Nanobody mutations at a mixed polar and hydrophobic site on a LytR/CpsA/Psr domain

This site on a LytR/CpsA/Psr regulator C-terminal domain-containing protein from Gemmatimonadota places exposed hydrophobic side chains among acidic and basic ones. A binder faces the problem of covering the former without stripping water from charges it cannot satisfy. All structures and outcomes here are computational predictions about the interface, not measurements.

Target sequence: MRRVALAVITLAVGAAGVWWTWQRLAADQSEFPIPGEGDHVAVEVLNATGIDGLARAITRQLRHRGIDVVYFGTAPTDTLQTTIIAVRGADTAVAGRVRDALGVGRIVIDQDPRLLLDASVLLGRDAAPTGHFSP

Starting nanobody sequence: EVQLQESGGGLVQAGGSLRLSCAASGSISNYNVLGWYRQAPGKQREVVAVIASNDRTRYVDSVKGRFTISRDNAKNTVYLQMNSLKPEDTAVYYCNVRKSFSSPEGEWGKGTLVTVSS

Predicted structure:
């Protein structure tokens, strides 16, 4: 356990150094691919857990699955247990695509077309990976 | 709390261009979603464009390719470049800033009138 934890910490420190350099050299969101406009899903990702780096890590995961994360940041609360996927736009089926890409989440309908957004993802603790975590 | 003042509206012929500015009384870098909205007479206020703190932008379909939202954090100003204007773009234009897409409505400007004549 202690030797595995030290190995994880050493790898994390090395990865953090590279990641920090890349973050400084590139705009946070602009290096990730943007899905095609006609059928992409646009979401925000908010960390409601207090786990440092979770929103950025989940954003990377969602973007690899073709979801356009237009903003990620911190939610006002940090105690959420179950991830919430709130449908914001008219297309309620979009939340299923987000949940499939994320692997967790309870879907709620809370539409506001003025947001120009398909969904808000409020990350709960169920979205945190077990084992190694690279933000 | 920040106060917002729009400017740059006016009368323009169809096909013309205008650039709207929204000057903030303080730093806008603390707000993560900035946007332009419009309200035509007898209609509800509708979203036109939003820009997130990472400079990602979204537009309502009716203005895509014609309007560009931008910001200058050093000047605490949000811009809307409006090209190829149409009579249906006639409205009072408002800027808005808020903490996130899901936050309660943030701070609103007082609006600037844009009139597009045919």
């Amino acid at each position: 356990m202690r030797r595995v934890a030290l190995a994880v910490i050493t790898l994390a420190v090395g990865a953090a150094g590279v990641w920090w350099t890349w973050q400084r050299l590139a705009a946070d969101q602009s290096e990730f691919p943007i899905p095609g406009e006609g059928d992409h899903v646009a979401v925000e990702v908010l960390n409601a857990t207090g786990i440092d780096g979770l929103a950025r890590a989940i954003t990377r995961q969602l973007r690899h699955r073709g979801i356009d994360v237009v903003y990620f940041g911190t939610a006002p609360t940090d105690t959420l247990q179950t991830t919430i996927i709130a449908v914001r736009g008219a297309d309620t089926a979009v939340a299923g695509r987000v949940r499939d890409a994320l692997g967790v989440g309870r879907i709620v309908i809370d539409q506001d077309p003025r947001l120009l957004l398909d969904a808000s993802v409020l990350l709960g603790r169920d979205a945190a990976p077990t084992g190694h975590f690279s933000p | 709390e920040v106060q917002l003042q729009e400017s740059g509206g006016g009368l323009v012929q169809a096909g013309g261009s205008l650039r709207l500015s929204c000057a903030a009384s303080g730093s806008i870098s603390n707000y993560n979603v900035l946007g332009w909205y419009r309200q035509a007479p007898g209609k509800q206020r509708e979203v036109v464009a939003v820009i997130a703190s990472n400079d990602r932008t979204r537009y309502v379909d009716s203005v895509k390719g014609r309007f560009t939202i931008s910001r200058d954090n050093a000047k605490n100003t949000v811009y809307l470049q409006m090209n190829s204007l149409k009579p249906e773009d006639t409205a009072v234009y408002y800027c808005n800033v808020r903490k996130s897409f899901s936050s309660p409505e943030g701070e609103w400007g007082k609006g600037t009138l844009v009139t597009v004549s045919s």

Numbering is sequential along each chain and follows no antibody scheme. Initially, binder F101 and S102 in CDR3 hydrogen-bond to target E44, binder R56 and R58 in CDR2 form salt bridges with target D68, and binder V47 and V50 rest against target L116. All mutations are in the binder, and each design is compared with the baseline, the best design up to that point.

1. Mutating S to N at position 53, N to G at 54, R to S at 56 and F to P at 101 makes the nanobody less likely to bind, by the model. In the baseline, binder R56 pairs with target D68, and binder F101 lies against target E44, V70, Y71, L115 and L117. The variant has no reliable placement, and no single mutation can be blamed.

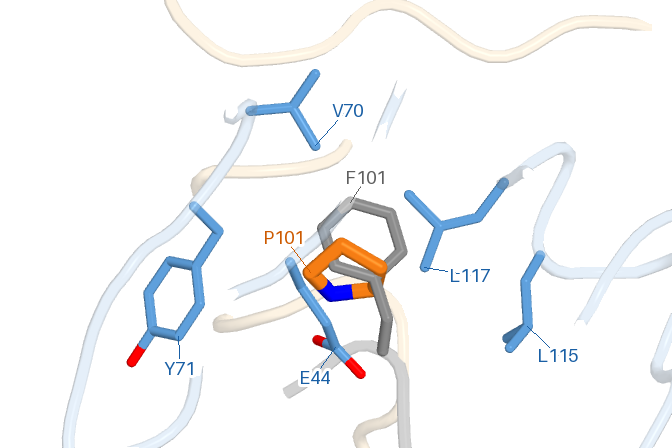
F to P at position 101 near target E44, V70 and Y71, with the old side chain gray, the new one orange and target residues blue. Throughout, dashed lines are the polar contacts of just the one model drawn; a bond that most other predictions lack is treated as absent in the text.

2. With S to F at position 53 and S to I at 102, predicted binding is less likely. The hydroxyl of binder S102 hydrogen-bonds to target E44, R88 and S120, which an isoleucine side chain cannot do. That loss is a plausible cause, but the new pose is uncertain and the phenylalanine may contribute.

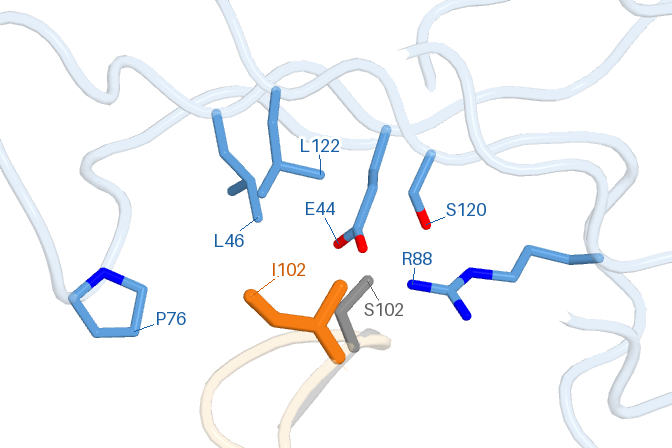
S to I at position 102, near target E44, R88 and S120.

3. K to S at position 99 leaves the modelled chance of binding about the same. Either residue only grazes target Y71, so the lysine side chain appears to add little. The mutation is not kept.

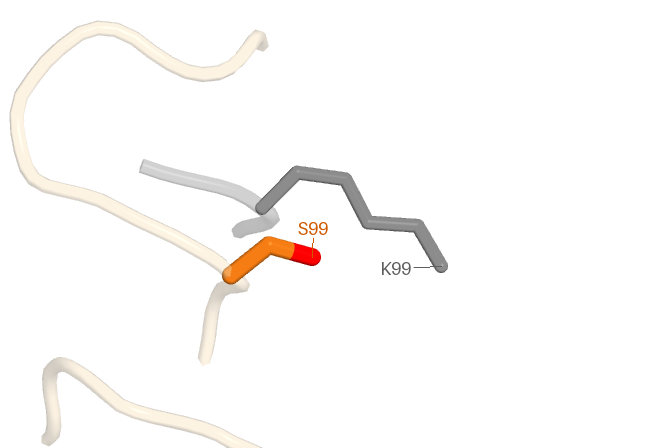
K to S at position 99, with no target residue near enough to draw.

4. After E to D at position 105, the design is about as likely to bind, by the model. The shorter acid loses the salt bridge to target R114, suggesting that this charge pair is dispensable. The baseline stands.

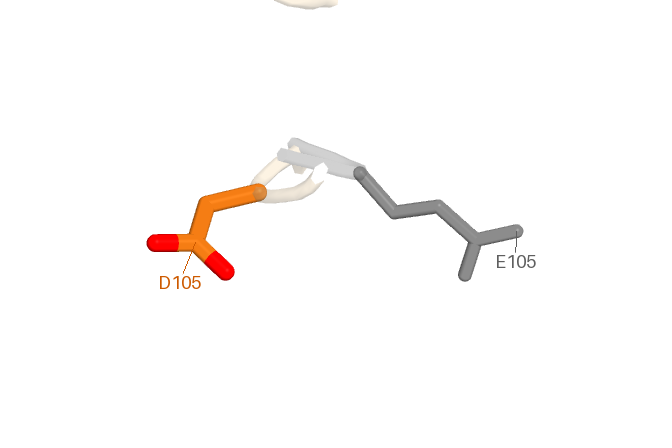
E to D at position 105, with the old binder overlaid on the new pose and no target residue in range.

5. Combining R to S at position 58 with F to K at 101 makes binding far less likely, by the model. Serine cannot reproduce the salt bridge from binder R58 to target D68, and lysine brings a charge to where a ring covered largely hydrophobic residues. Either could be costly, but no dependable pose emerges.

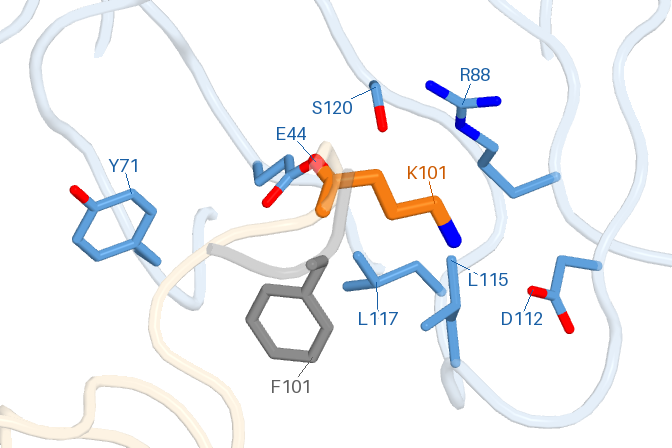
F to K at position 101, near target E44, Y71, L115 and L117.

6. K to Q at position 99 with F to W at 101 has little effect on the predicted likelihood of binding. Tryptophan retains the packing against target E44, V70, Y71 and L117, although binder residues 101 and 102 lose their backbone hydrogen bonds to target E44. The larger ring seems tolerated, but neither mutation is kept.

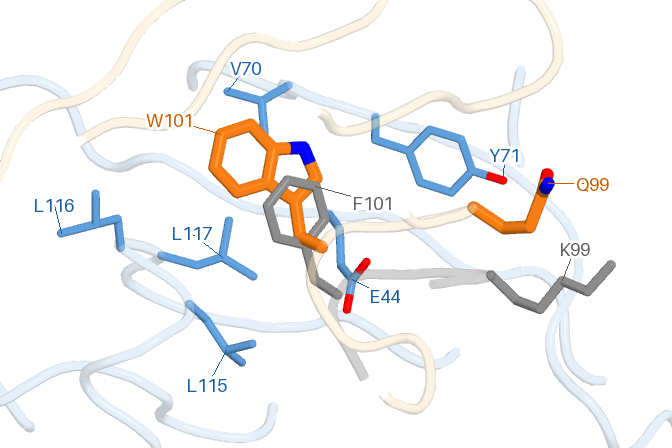
F to W at position 101 and K to Q at 99, near target E44, V70, Y71 and L117.

7. The model finds F to Q at position 101 about as likely to bind as the baseline. Glutamine gives up some packing, but its side chain hydrogen-bonds to the backbone of target L115, and its own backbone bonds to target E44 and Y71. Polar contacts may compensate for the missing ring. The baseline is unchanged.

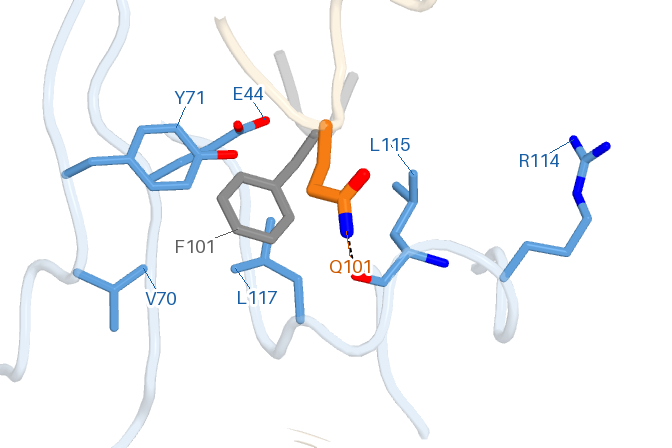
F to Q at position 101, near target E44, Y71 and L115.

8. R to S at position 56 makes the design more likely to bind, by the model. Arginine pairs with target D68 but also lies close to the positive charge of target R63. Serine gives up the salt bridge and stays against target V70, while binder A52 and R58 gain packing with target V70 and A42, respectively. Relief of repulsion may outweigh the lost pair. This design becomes the baseline.

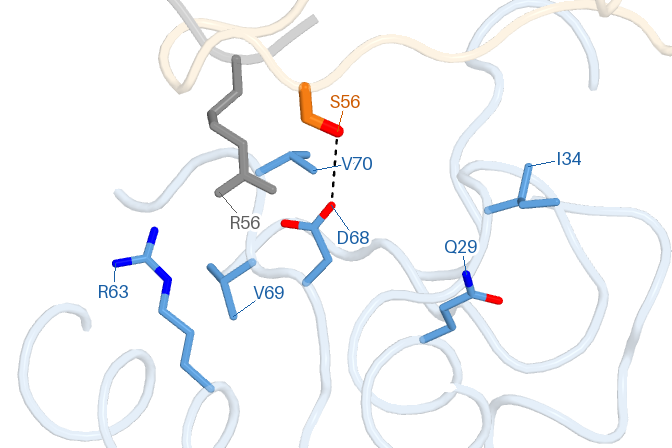
R to S at position 56, near target R63, D68 and V70.

9. With A to S at position 52 and F to P at 101, binding becomes far more likely, by the model, and both mutations carry forward. Binder S52 still meets target V70. Proline touches target E44, Y71 and L117 but lacks the amide hydrogen for a backbone bond to E44, and binder S102 loses its bond to target R88. These contacts do not explain the gain. Proline may stiffen CDR3, although its effect is not separated from that of the serine.

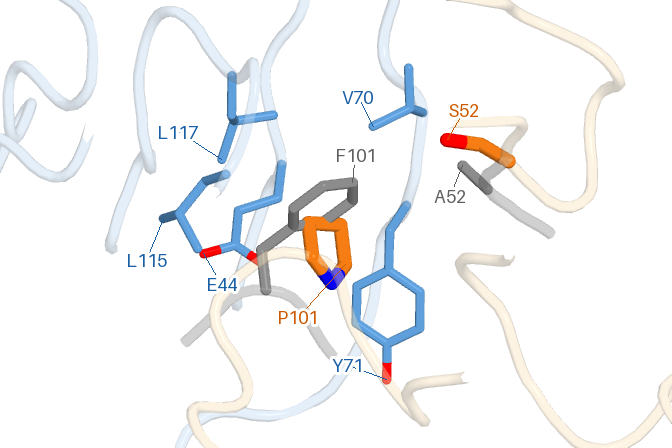
F to P at position 101 and A to S at 52, near target E44, V70, Y71 and L117.

10. S to F at position 100 leaves predicted binding about equally likely. The ring keeps the contact with target Y71 and reaches target L46, but the added hydrophobic contact brings no clear benefit. Serine stays in the baseline.

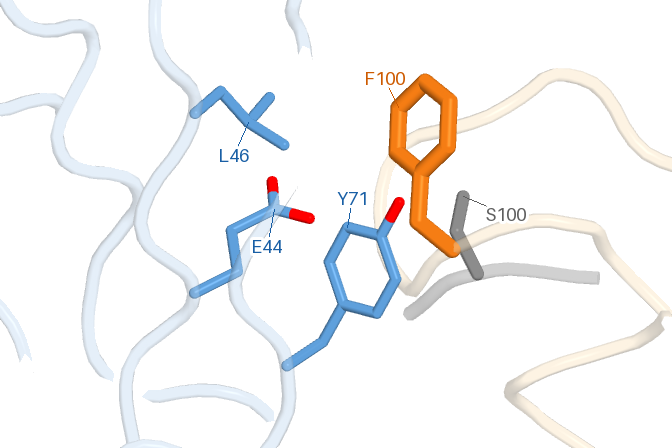
S to F at position 100, near target E44, L46 and Y71.

11. A design with N to R at position 54, S to A at 56, P to M at 101 and S to D at 102 is far less likely to bind, by the model. In the baseline, binder N54 and S56 hydrogen-bond to target D68, and binder S102 to target E44. Alanine removes a hydroxyl, and aspartate would set one acid against another. Both explanations are tentative because the variant cannot be placed reliably.

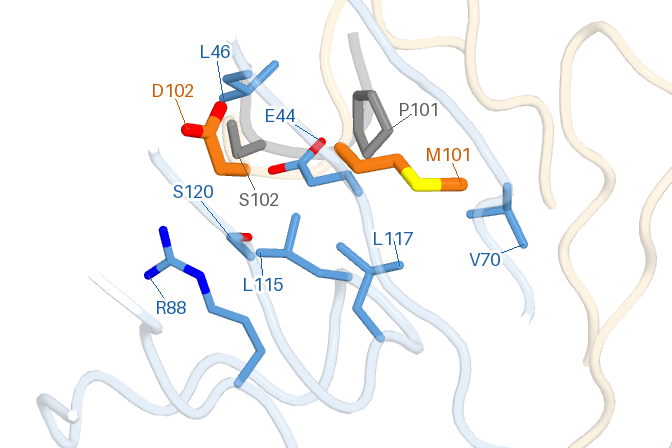
P to M at position 101 and S to D at 102, near target E44, R88 and L117.

12. Mutating N to S at position 32, V to I at 50, S to K at 52 and T to D at 57 sharply lowers the modelled chance of binding. Baseline residues N32, V50 and S52 fit against the patch formed by target V70, Y71 and L116. A long, charged lysine may suit this surface poorly, though there is no trustworthy pose to confirm it.

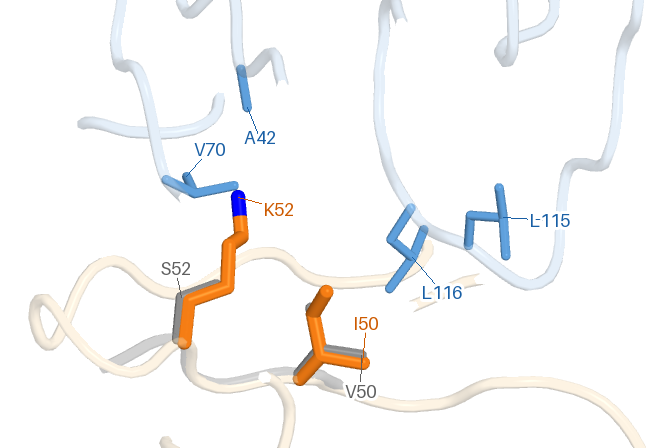
S to K at position 52 and V to I at 50, overlaid on the earlier pose near target V70 and L116.

13. N to K at positions 32 and 54, S to T at 56 and R to F at 58 together make binding far less likely, by the model. Binder R58 had formed a salt bridge with target D118, whereas phenylalanine lies against target P113 and R114 in a shifted pose. Binder residue 32 also loses its bond to the backbone of target V70. A new salt bridge from binder K54 to target D68 apparently cannot compensate.

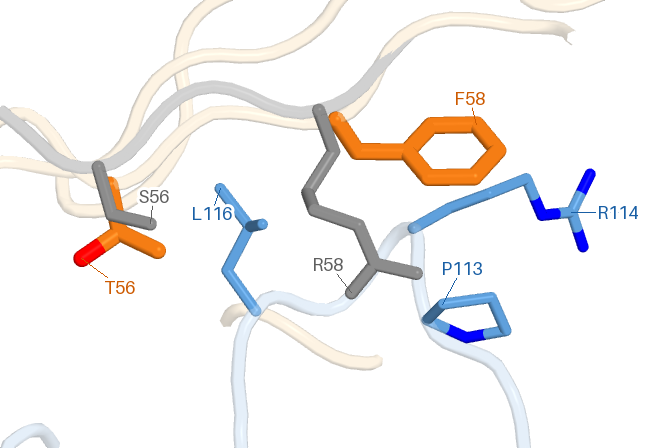
R to F at position 58 and S to T at 56, with the old binder overlaid on the new pose near target P113, R114 and L116.

14. With I to L at position 28, N to G at 32, S to F at 100 and P to T at 104, the design is more likely to bind, by the model, and becomes the baseline. Binder F100 covers target L46, Y71 and P76. Glycine gives up the bond to the backbone of target V70, and binder residues 28 and 104 make no lasting contact before or after. Because F100 alone is neutral in design 10, the other mutations probably contribute, perhaps by letting the loops settle differently.

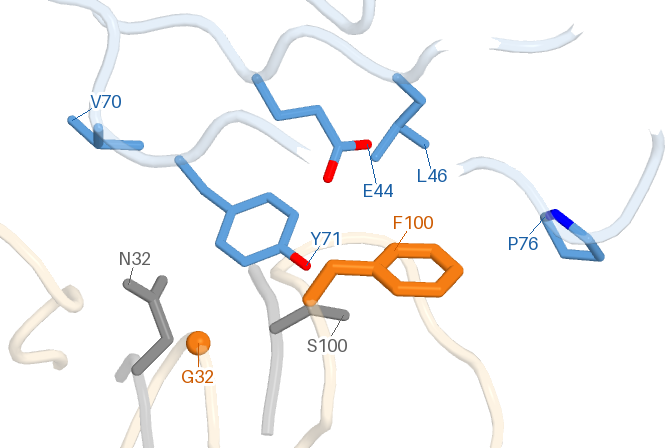
S to F at position 100 and N to G at 32, near target L46, Y71 and P76.

15. P to Y at position 101 raises the predicted likelihood of binding and is kept. Tyrosine restores the backbone hydrogen bond to target E44 and packing against target V70. Binder S52 now bonds to the backbone of target V70, and the backbone of binder K99 to target Y71, while binder N54 loses contacts. A ring combined with a free backbone amide seems to suit these target strands.

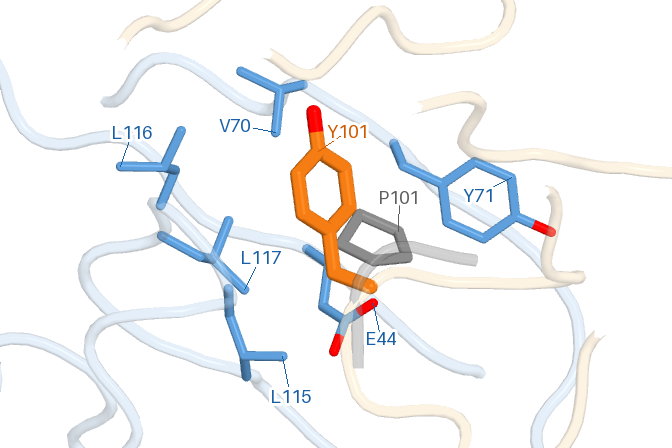
P to Y at position 101, near target E44, V70, Y71 and L117.

16. Y to L at position 59 makes binding neither more nor less likely, by the model. Both side chains only brush target L116, consistent with a peripheral position. Tyrosine is retained.

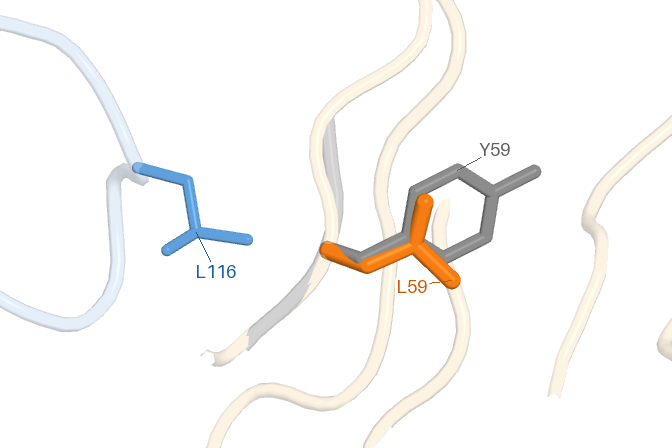
Y to L at position 59, near target L116.

17. After N to W at position 54, the computed chance of binding is about the same. Asparagine hardly reaches the target, whereas tryptophan spreads over target R63, V69, V70, Y71 and F72. The contacts do not show why this extra coverage fails to help, and the mutation is dropped.

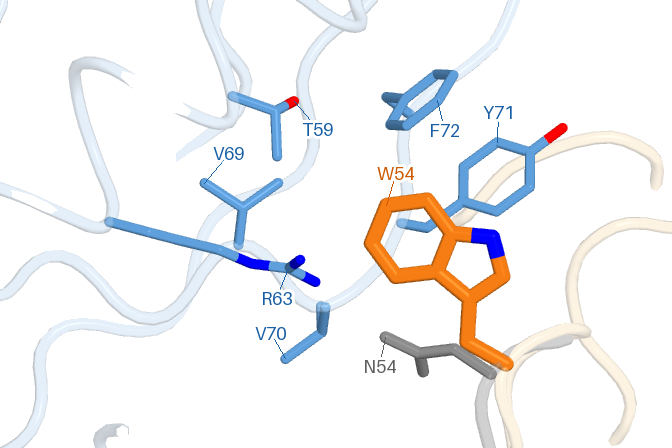
N to W at position 54, near target R63, V69, V70, Y71 and F72.

18. V to L at position 50, R to H at 58, K to F at 99 and F to I at 100 give a design about as likely to bind, by the model. It adopts a different pose: binder L50 and H58 move to target Y71, binder F99 covers target E44, L46, S120 and L122, and binder I100 has no stable partner. The new packing may offset the lost salt bridge to target D118. The baseline stands.

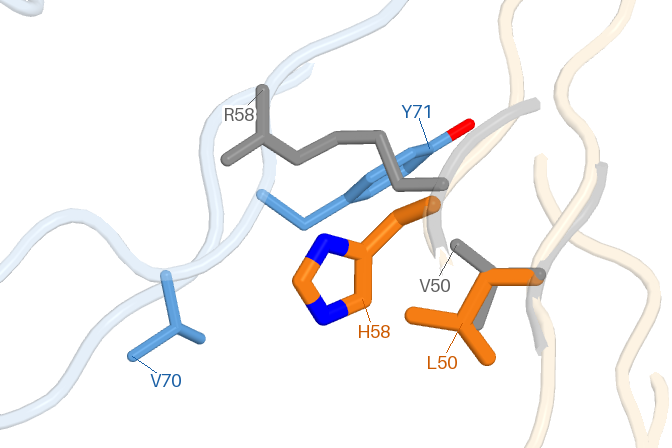
R to H at position 58 and V to L at 50, with the old binder overlaid on the new pose near target V70 and Y71.

Design 15 is the best overall. It has a confidently predicted interface and is far more likely to bind than the starting nanobody, by the model. It differs from the start by L28, G32, S52, S56, F100, Y101 and T104.

Final sequence: EVQLQESGGGLVQAGGSLRLSCAASGSLSNYGVLGWYRQAPGKQREVVAVISSNDSTRYVDSVKGRFTISRDNAKNTVYLQMNSLKPEDTAVYYCNVRKFYSSTEGEWGKGTLVTVSS

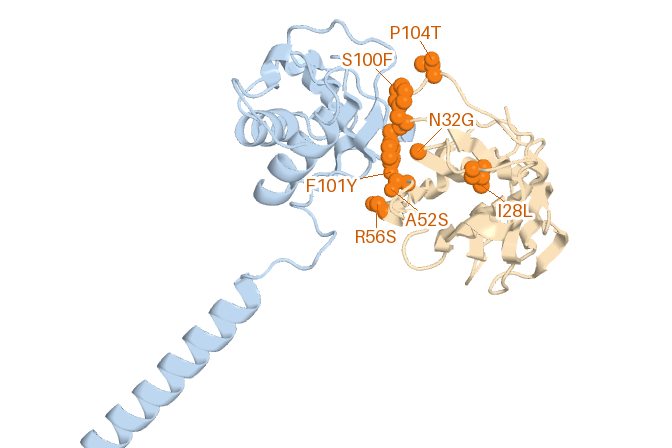
The final complex, with the target pale blue, the binder pale orange and side chains that differ from the start as orange spheres.

In CDR3, the predictions favor covering target Y71 and its hydrophobic neighbors while hydrogen-bonding to target E44. Binder F100 and Y101 supply the rings, and binder S102 supplies a small hydroxyl side chain. Position 101 need not be aromatic, since glutamine and proline are accommodated, but tyrosine outperforms proline in a direct comparison.

Elsewhere, the predictions favor small polar residues at binder positions 52 and 56 beside target V70. The preferred pose also retains binder V47 and V50 against target L116, and binder R58 paired with target D118. Arginine at position 56, near target R63, is disfavored. Replacing binder S102, or placing lysine at 52 or 101, also looks unfavorable, although that evidence comes only from combined mutations. Extra packing alone does not reliably make predicted binding more likely.